# Substitutions in an antibody Fv against an IS30-like HTH domain

An arginine poses two problems for a binder: its charged tip needs polar partners, while its hydrocarbon stem favors nonpolar cover. This site, on a transposase IS30-like HTH domain-containing protein from Eubacteriales, presented arginines among hydrophobic side chains and exposed backbone groups.

Target sequence: MIKILYEHRKIIEEMYNSQVPLSRIAARINVARNTLYKELKRGGVTKPSDLYSADLAQENTVIRQIKRCRFHQIKTGLSEHLTMG

Starting Fv: VH: QVQLVQSGAEVKKPGSSVKVSCKASGYTFTSYDMSWVRQAPGQGLEYLGYIVVLIGQPNYNDKFKGRVTITADKSTSTAYMELSSLRSEDTAVYYCARTNTRGLGGSMDVWGQGTMVTVSS VL: DVVMTQSPLSLPVTLGQPASISCRSSQSVEDEDGQSYLYWFQQRPGQSPRRLIYKVSNRDSGVPDRFSGSGSGTDFTLKISRVEAEDVGVYYCMQDQLKPYTFGQGTKLEIK

The predicted pose of the binder on its target:
């Protein structure tokens, strides 16, 4: 599985915040442990006491996609904006 | 009153397929996974695989990969197991069993009544 | 695959006496926090399996307190403190820590 869906994030939220071990979470949603570590960070986990938020992780994924689109548009269209303006 | 009710016994010829159903009631179907286990006559229990019902994602025992298909229909609260290219060695009682992998209730806490599948010429 | 080995395979017991069933895994079934994922099931004659114990020592609702589980890592035990007539059947251990999930070969408990 290449992309983590919102439904996967809800599973992670239930399991992680109920203190289910990471190995069991990773196995259930069929992802590598490293993929799960990165996802927990996207959902607001930076220390063991933090709770994972599916909504925060989803929002952070969308924000990164928007930033990548805007950066690409700026790189390709910046001179057009400046010369027209 | 959690219940898993399976489809009736089947007699099949070698090379054909069988699809066993498992209808769940008395709980929120999408909150649990469904495992499938079989038992040949006079033998022990053998795990086939499971499905994460919420997302429709199966996981198979590699021994049966390529021959087994596990699915779920959320609208009818029914899980299915299909086994293809049947052989006489597939003669067994097939069970569905409910599984909670959150670590609270664990695997296979409620079982269906079993479905006898007989494969013979 | 993780091999689950039960001992004994046949267990004749006098009513009212204790019974003990051993289950050994070929690999550790512990998670990173030290919790073992070992289960015990009872199959009475002609019936579906019924879960008795989950995660080593937790009794399911409706399971009499004469049943207890213990162990860790690779070595596990199911004990029945006083065997009753309704305890006749085959007992299976199972692990779900490592894929594929695997069962022991079963222990047939009989009243002698």
């Amino acid at each position: 599985m290449i992309k983590i869906l919102y439904e996967h994030r809800k599973i992670i939220e239930e399991m992680y915040n109920s203190q289910v071990p990471l190995s069991r979470i990773a196995a259930r949603i069929n992802v590598a442990r490293n993929t799960l570590y990165k996802e927990l960070k996207r959902g607001g986990v930076t220390k063991p006491s933090d709770l994972y938020s599916a909504d925060l992780a989803q929002e952070n994924t969308v924000i990164r996609q928007i930033k990548r689109c805007r950066f690409h548009q700026i790189k390709t269209g910046l001179s057009e904006h400046l010369t027209m303006g | 009153q959690v219940q898993l009710v399976q489809s009736g016994a089947e007699v099949k010829k070698p090379g054909s397929s069988v699809k066993v159903s498992c209808k769940a009631s008395g709980y929120t179907f999408t909150s649990y996974d469904m495992s499938w286990v079989r038992q040949a006559p006079g033998q022990g229990l053998e795990y086939l695989g499971y499905i994460v019902v919420l997302i429709g994602q199966p996981n198979y025992n590699d021994k049966f990969k390529g021959r087994v298909t596990i699915t779920a229909d959320k609208s009818t609260s029914t899980a299915y197991m299909e086994l293809s290219s049947l052989r006489s060695e597939d003669t067994a009682v097939y069970y569905c069993a409910r599984t909670n992998t959150r670590g609270l209730g664990g695997s296979m806490d409620v079982w269906g009544q079993g479905t006898m599948v007989t494969v013979s010429s | 695959d993780v091999v689950m080995t039960q001992s004994p395979l046949s267990l004749p017991v006098t009513l009212g006496q204790p019974a003990s069933i051993s289950c050994r895994s070929s690999q550790s079934v512990e998670d990173e926090d030290g919790q073992s994922y070992l289960y015990w099931f009872q199959q009475r004659p002609g019936q579906s399996p019924r879960r008795l114990i989950y995660k080593v020592s937790n009794r399911d609702s409706g399971v009499p307190d004469r049943f207890s589980g213990s162990g860790s890592g690779t070595d596990f035990t199911l004990k029945i403190s006083r065997v009753e007539a309704e305890d006749v059947g085959v007992y299976y251990c199972m692990q779900d820590q490592l894929k594929p999930y695997t069962f022991g070969q079963g222990t047939k408990l009989e009243i002698k």

All structures and binding outcomes here were computed, not measured. Numbering runs sequentially along each chain rather than by an antibody scheme, and binder residues are marked VH or VL. Each trial modified the incumbent, the best design up to that point.

## Trial 1: VL E32M/Y39D

After VL E32M/Y39D, the Fv was predicted to bind far more loosely. VL E32 had packed against target P21, hydrogen-bonded to target S23 and the L22 and S23 backbone, and formed a salt bridge with target R33. VL Y39 had only grazed target R24. The variant could not be placed reliably, plausibly for want of the carboxylate, though neither substitution was isolated.

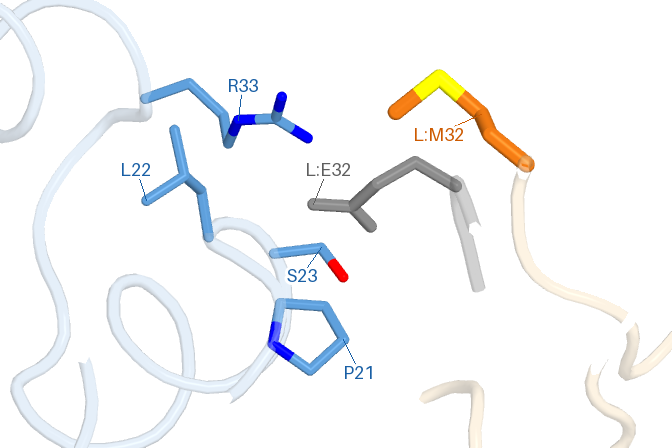
VL E32M overlaid on the earlier pose, with the old side chain gray, the new one orange, and target P21, L22, S23 and R33 blue. Here and below, any dashes link polar atoms that lie close in one sampled model; the discussion ignores those that don't recur across predictions.

## Trial 2: VH I55F/VL D96P

Set against the incumbent, VH I55F/VL D96P was far inferior in predicted binding. VH I55 had rested against target E7, H8 and I11, while VL D96 had held target R24 through a salt bridge and a backbone hydrogen bond. No dependable pose emerged. Phenylalanine may have crowded the helix, or proline may have distorted CDR-L3.

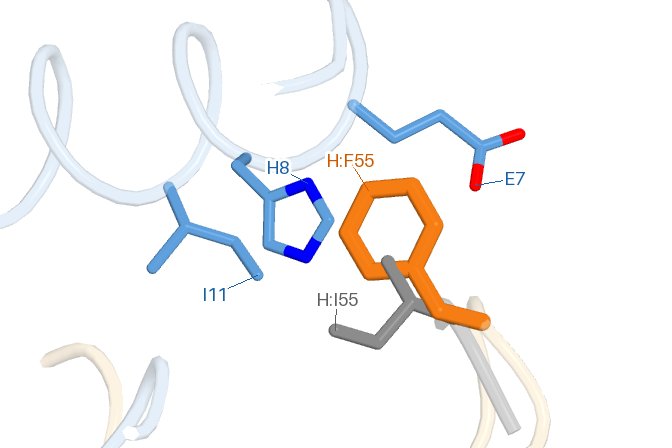
VH I55F overlaid on the earlier pose, beside target E7, H8 and I11.

## Trial 3: VL D33N/D96N

With VL D33N/D96N, modelled engagement intensified, and this variant became the incumbent. VL N96 kept the backbone hydrogen bond to target R24 and replaced the salt bridge with a hydrogen bond, suggesting that a neutral partner sufficed. VL position 33 stayed marginal to target P21. CDR-H3 also gained contacts: VH R102 packed against target V20, VH G103 made a backbone hydrogen bond to target R24, and VH L104 leaned on that arginine. Neither substitution could be credited alone.

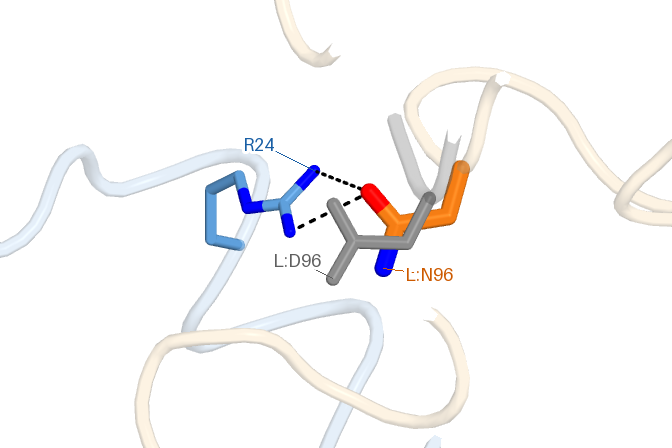
VL D96N beside target R24.

## Trial 4: VL E32M

Swapping in VL E32M left a far weaker predicted binder. In the incumbent, VL E32 had no salt bridge to target R33, but packed against target P21 and S23 and retained its hydrogen bonds. Methionine offers similar reach without strong acceptors, so losing those bonds probably explained why no reliable pose was found.

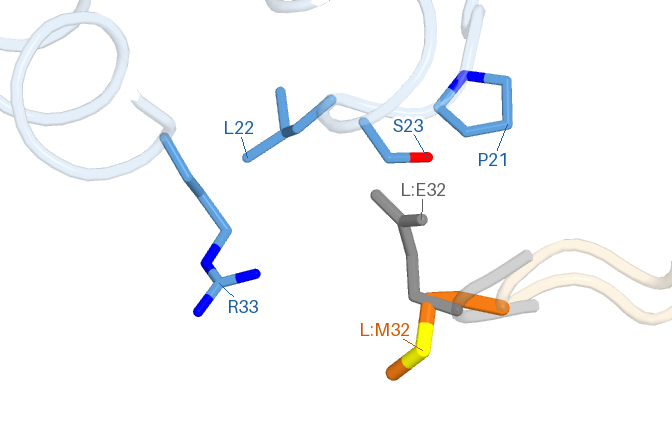
VL E32M with target P21, L22, S23 and R33.

## Trial 5: VL Y37M

After VL Y37M, binding was expected to be much looser. VL Y37 had lain against target R24, and the variant's placement was uncertain. An aromatic ring gives arginine a flat, electron-rich surface that flexible methionine probably could not replace.

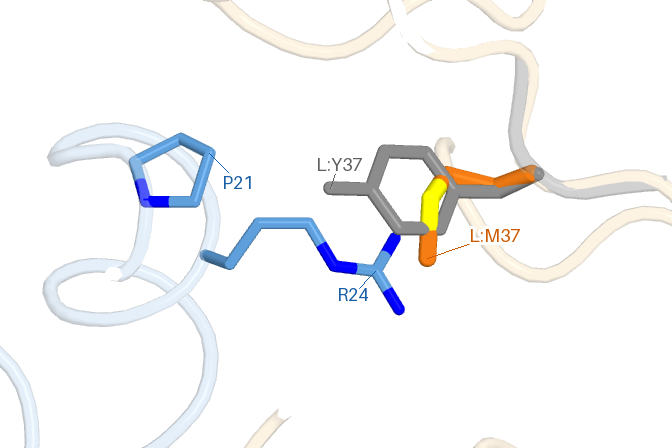
VL Y37M overlaid on the earlier pose, near target P21 and R24.

## Trial 6: VH L54H

Compared with the incumbent, VH L54H showed superior computed binding and was carried forward. VH L54 had packed against target I11, whereas histidine made no persistent contact. Elsewhere, VL Q97 gained a hydrogen bond to target S23, and VL K99 gained packing against target A27. The local contacts did not explain the improvement.

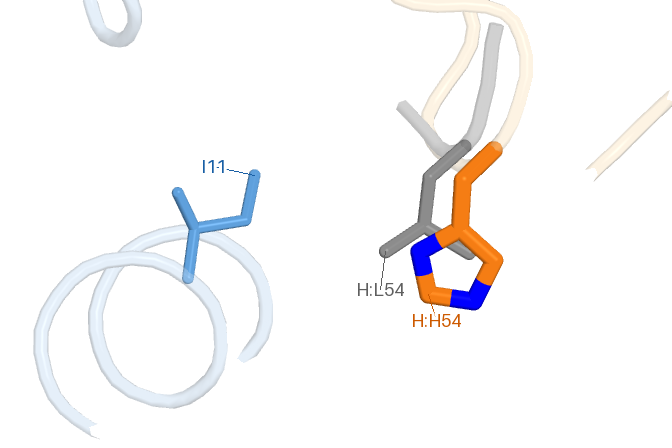
VH L54H beside target I11.

## Trial 7: VH T101V/R102K

Predicted engagement strengthened with VH T101V/R102K, making it the incumbent. VH V101 still packed against target R28, though without threonine's backbone hydrogen bond. VH R102 had formed a salt bridge with target E14, hydrogen-bonded to target S18 and touched target V20; lysine sustained none of these. Meanwhile, VH Y50 gained a hydrogen bond to the target R28 backbone. A better fit around that arginine may have outweighed the losses, but the two contributions were not separated.

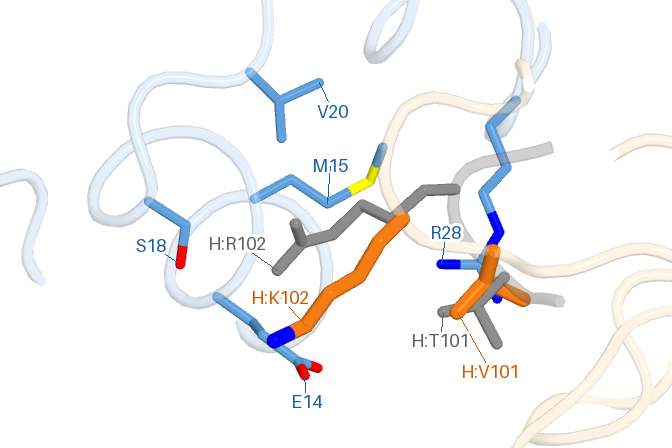
VH T101V/R102K with target E14, M15, S18, V20 and R28.

## Trial 8: VH V101T/L104G

Introducing VH V101T/L104G gave a weaker predicted binder. Threonine preserved the packing against target R28. VH L104 had covered target R24 and R28 and made a backbone hydrogen bond to the former, which glycine scarcely reached. Lost nonpolar cover was a plausible cause, although threonine may have contributed.

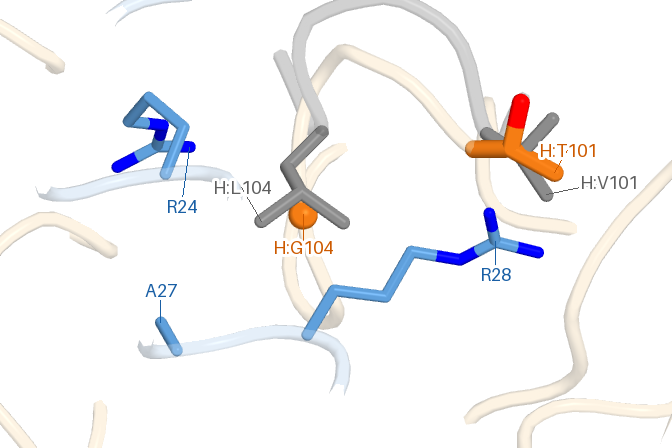
VH V101T/L104G with target R24, A27 and R28.

## Trial 9: VH V101T/G105D

After VH V101T/G105D, the Fv was modelled as binding far more loosely. The pose shifted, VH position 101 lost its packing against target R28, and VH position 105 lost its faint contact with target R24. Replacing a flexible glycine while making a nearby residue more polar may have reshaped CDR-H3.

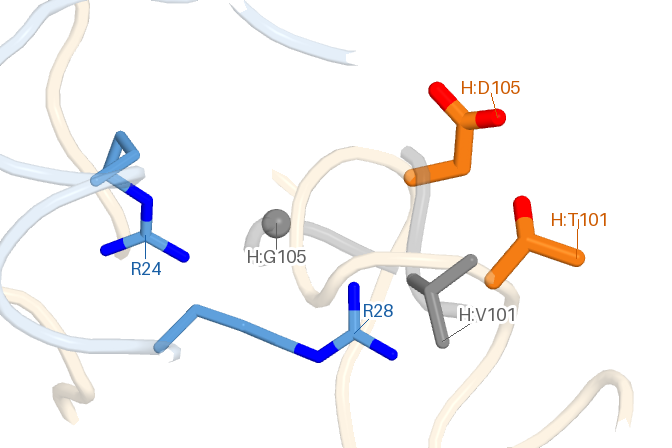
VH V101T/G105D with target R24 and R28.

## Trial 10: VH G103D/VL Y39R

Against the incumbent, VH G103D/VL Y39R was far inferior in computed binding. Both original residues had only brushed target R24. VH D103 found no steady partner, VL R39 brought positive charge near target R24, and VL N96 lost a hydrogen bond to it. Repulsion probably contributed, perhaps alongside strain in CDR-H3.

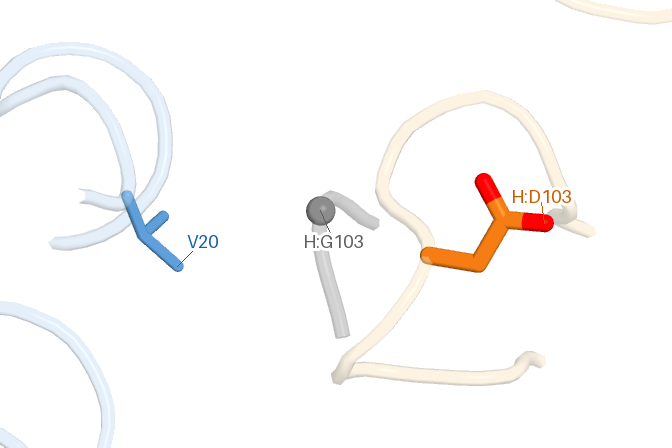
VH G103D with target V20.

## Trial 11: VH H54L/L104G

Modelled engagement faded with VH H54L/L104G. VH L54 regained packing against target I11, but VH G104 lost leucine's contacts with target R24 and R28. This echoed trial 8 and suggested that covering the arginines mattered, although both trials included a second substitution.

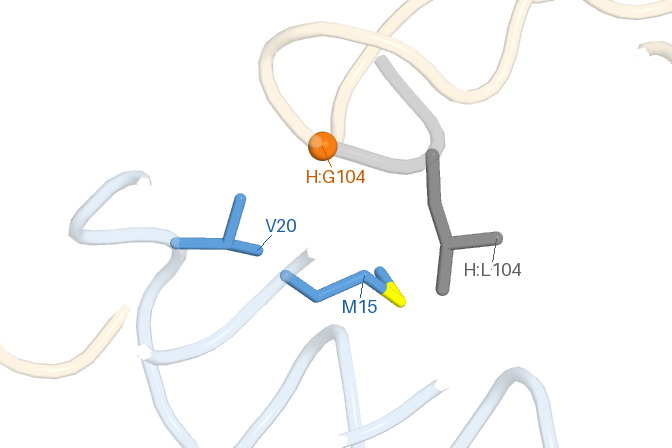
VH L104G with target M15 and V20, the old binder overlaid on the new pose.

## Trial 12: VH V101N/VL Q97G

Swapping in VH V101N/VL Q97G produced a much weaker predicted binder. VH V101 had packed against target R28, and VL Q97 had hydrogen-bonded to target S23 and R24. The variant had no trustworthy pose, perhaps because partners of both arginines were disturbed together.

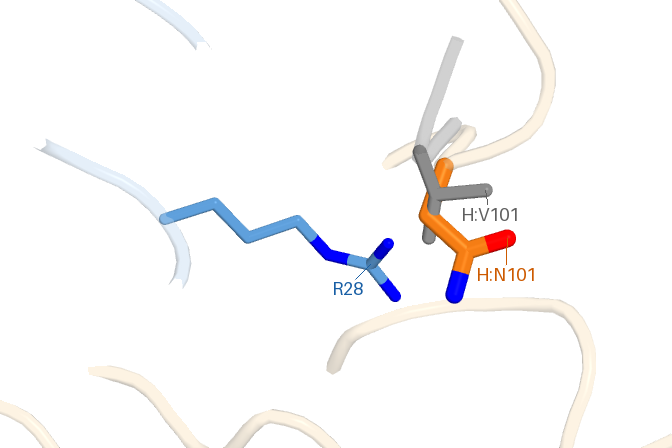
VH V101N overlaid on the earlier pose, beside target R28.

## Trial 13: VL Y39R

After VL Y39R alone, binding was predicted to loosen. A peripheral tyrosine again became a positive charge near target R24, and VL E32 lost its packing against target S23. This supported the repulsion inferred in trial 10, while the milder decline suggested that VH G103D had added harm there.

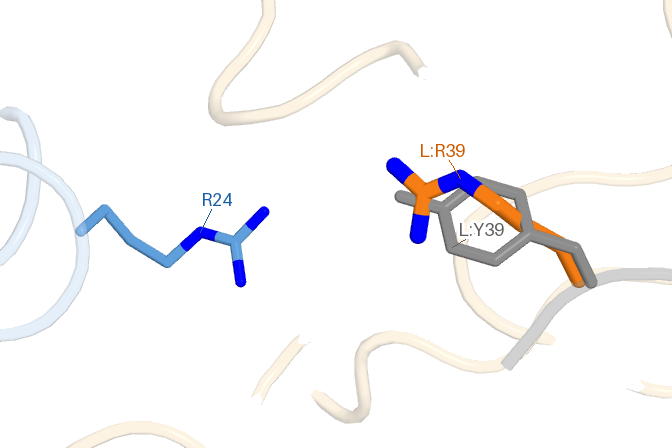
VL Y39R beside target R24.

## Trial 14: VH D33W/N59H

Set beside the incumbent, VH D33W/N59H was far inferior in expected binding. VH D33 had formed a salt bridge with target R28, whereas VH N59 had hardly met target N30. The complex could not be modelled with confidence. Trading the carboxylate for a bulky indole was the likelier cause, though it was not tested alone.

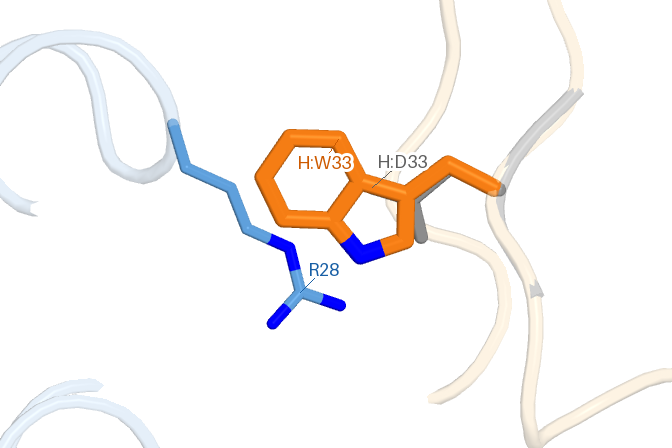
VH D33W overlaid on the earlier pose, beside target R28.

## Trial 15: VH H54L/G105D

With VH H54L/G105D, predicted engagement stayed about level, and the incumbent was retained. Leucine, like histidine, only skimmed target I11. VH D105 lost glycine's slight contact with target R24, while VH L104 gained packing against target P21. The aspartate was therefore tolerated here, suggesting that trial 9 depended on the accompanying VH V101T. Histidine's earlier advantage may likewise have depended on context.

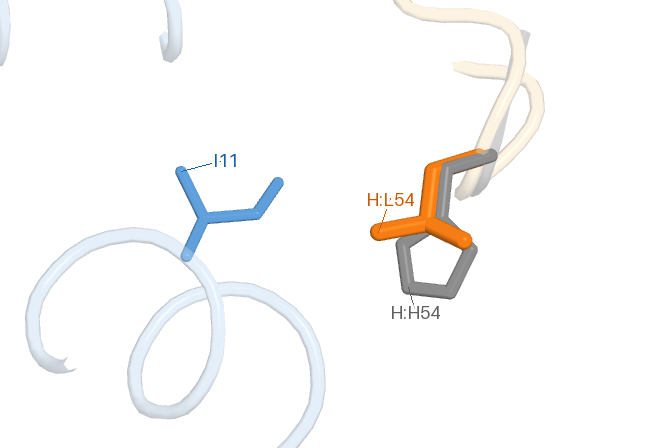
VH H54L beside target I11.

## Trial 16: VL E32T/Y37T

Introducing VL E32T/Y37T left a far weaker binder in the prediction. No credible pose remained. Threonine was probably too short to reproduce VL E32's hydrogen bonds to target L22 and S23, and it lacked the ring that VL Y37 laid against target R24. Both positions had also fared badly as methionine.

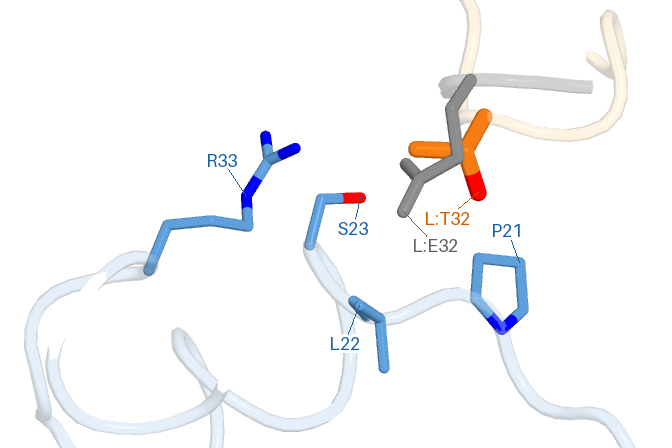
VL E32T overlaid on the earlier pose, with target P21, L22, S23 and R33.

## The final design and what the target favored

The best design came from trial 7 and carried VH L54H/T101V/R102K with VL D33N/D96N. Its predicted binding was far better than the start's, and its interface was modelled with moderate confidence.

Final Fv: VH: QVQLVQSGAEVKKPGSSVKVSCKASGYTFTSYDMSWVRQAPGQGLEYLGYIVVHIGQPNYNDKFKGRVTITADKSTSTAYMELSSLRSEDTAVYYCARTNVKGLGGSMDVWGQGTMVTVSS VL: DVVMTQSPLSLPVTLGQPASISCRSSQSVEDENGQSYLYWFQQRPGQSPRRLIYKVSNRDSGVPDRFSGSGSGTDFTLKISRVEAEDVGVYYCMQNQLKPYTFGQGTKLEIK

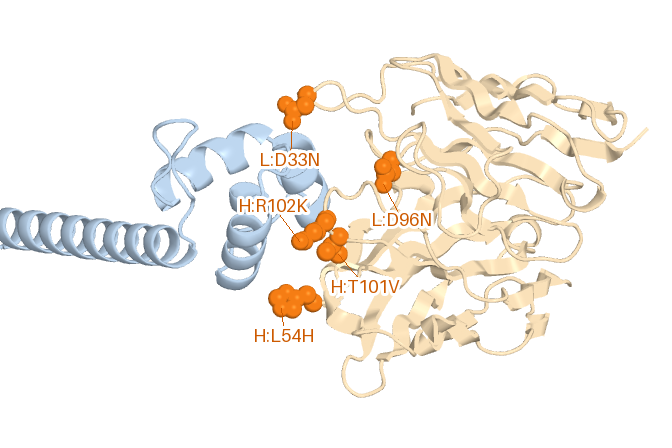
The final complex, with the target pale blue, the binder pale orange, and side chains differing from the start as orange spheres.

The predictions favored giving each central arginine both polar partners and cover. For target R24, that meant an aromatic ring at VL 37 and hydrogen-bonding amides at VL 96 and 97. For target R28, it meant a carboxylate at VH 33 and small hydrophobic side chains at VH 52 and 101, with VH L104 spanning both arginines. At target L22 and S23, the preferred partner was a long hydrogen-bond acceptor, glutamate at VL 32. Around this core, VH I55 packed against target E7 and I11, while VH Y50, VH Q57 and VL K99 hydrogen-bonded to the target backbone.

Single substitutions argued most directly against replacing VL E32 or VL Y37, or placing positive charge at VL 39. Paired substitutions suggested, less certainly, avoiding bulky rings at VH 33 and 55, proline at VL 96, polar residues at VH 101, aspartate at VH 103, and glycine at VH 104 or VL 97.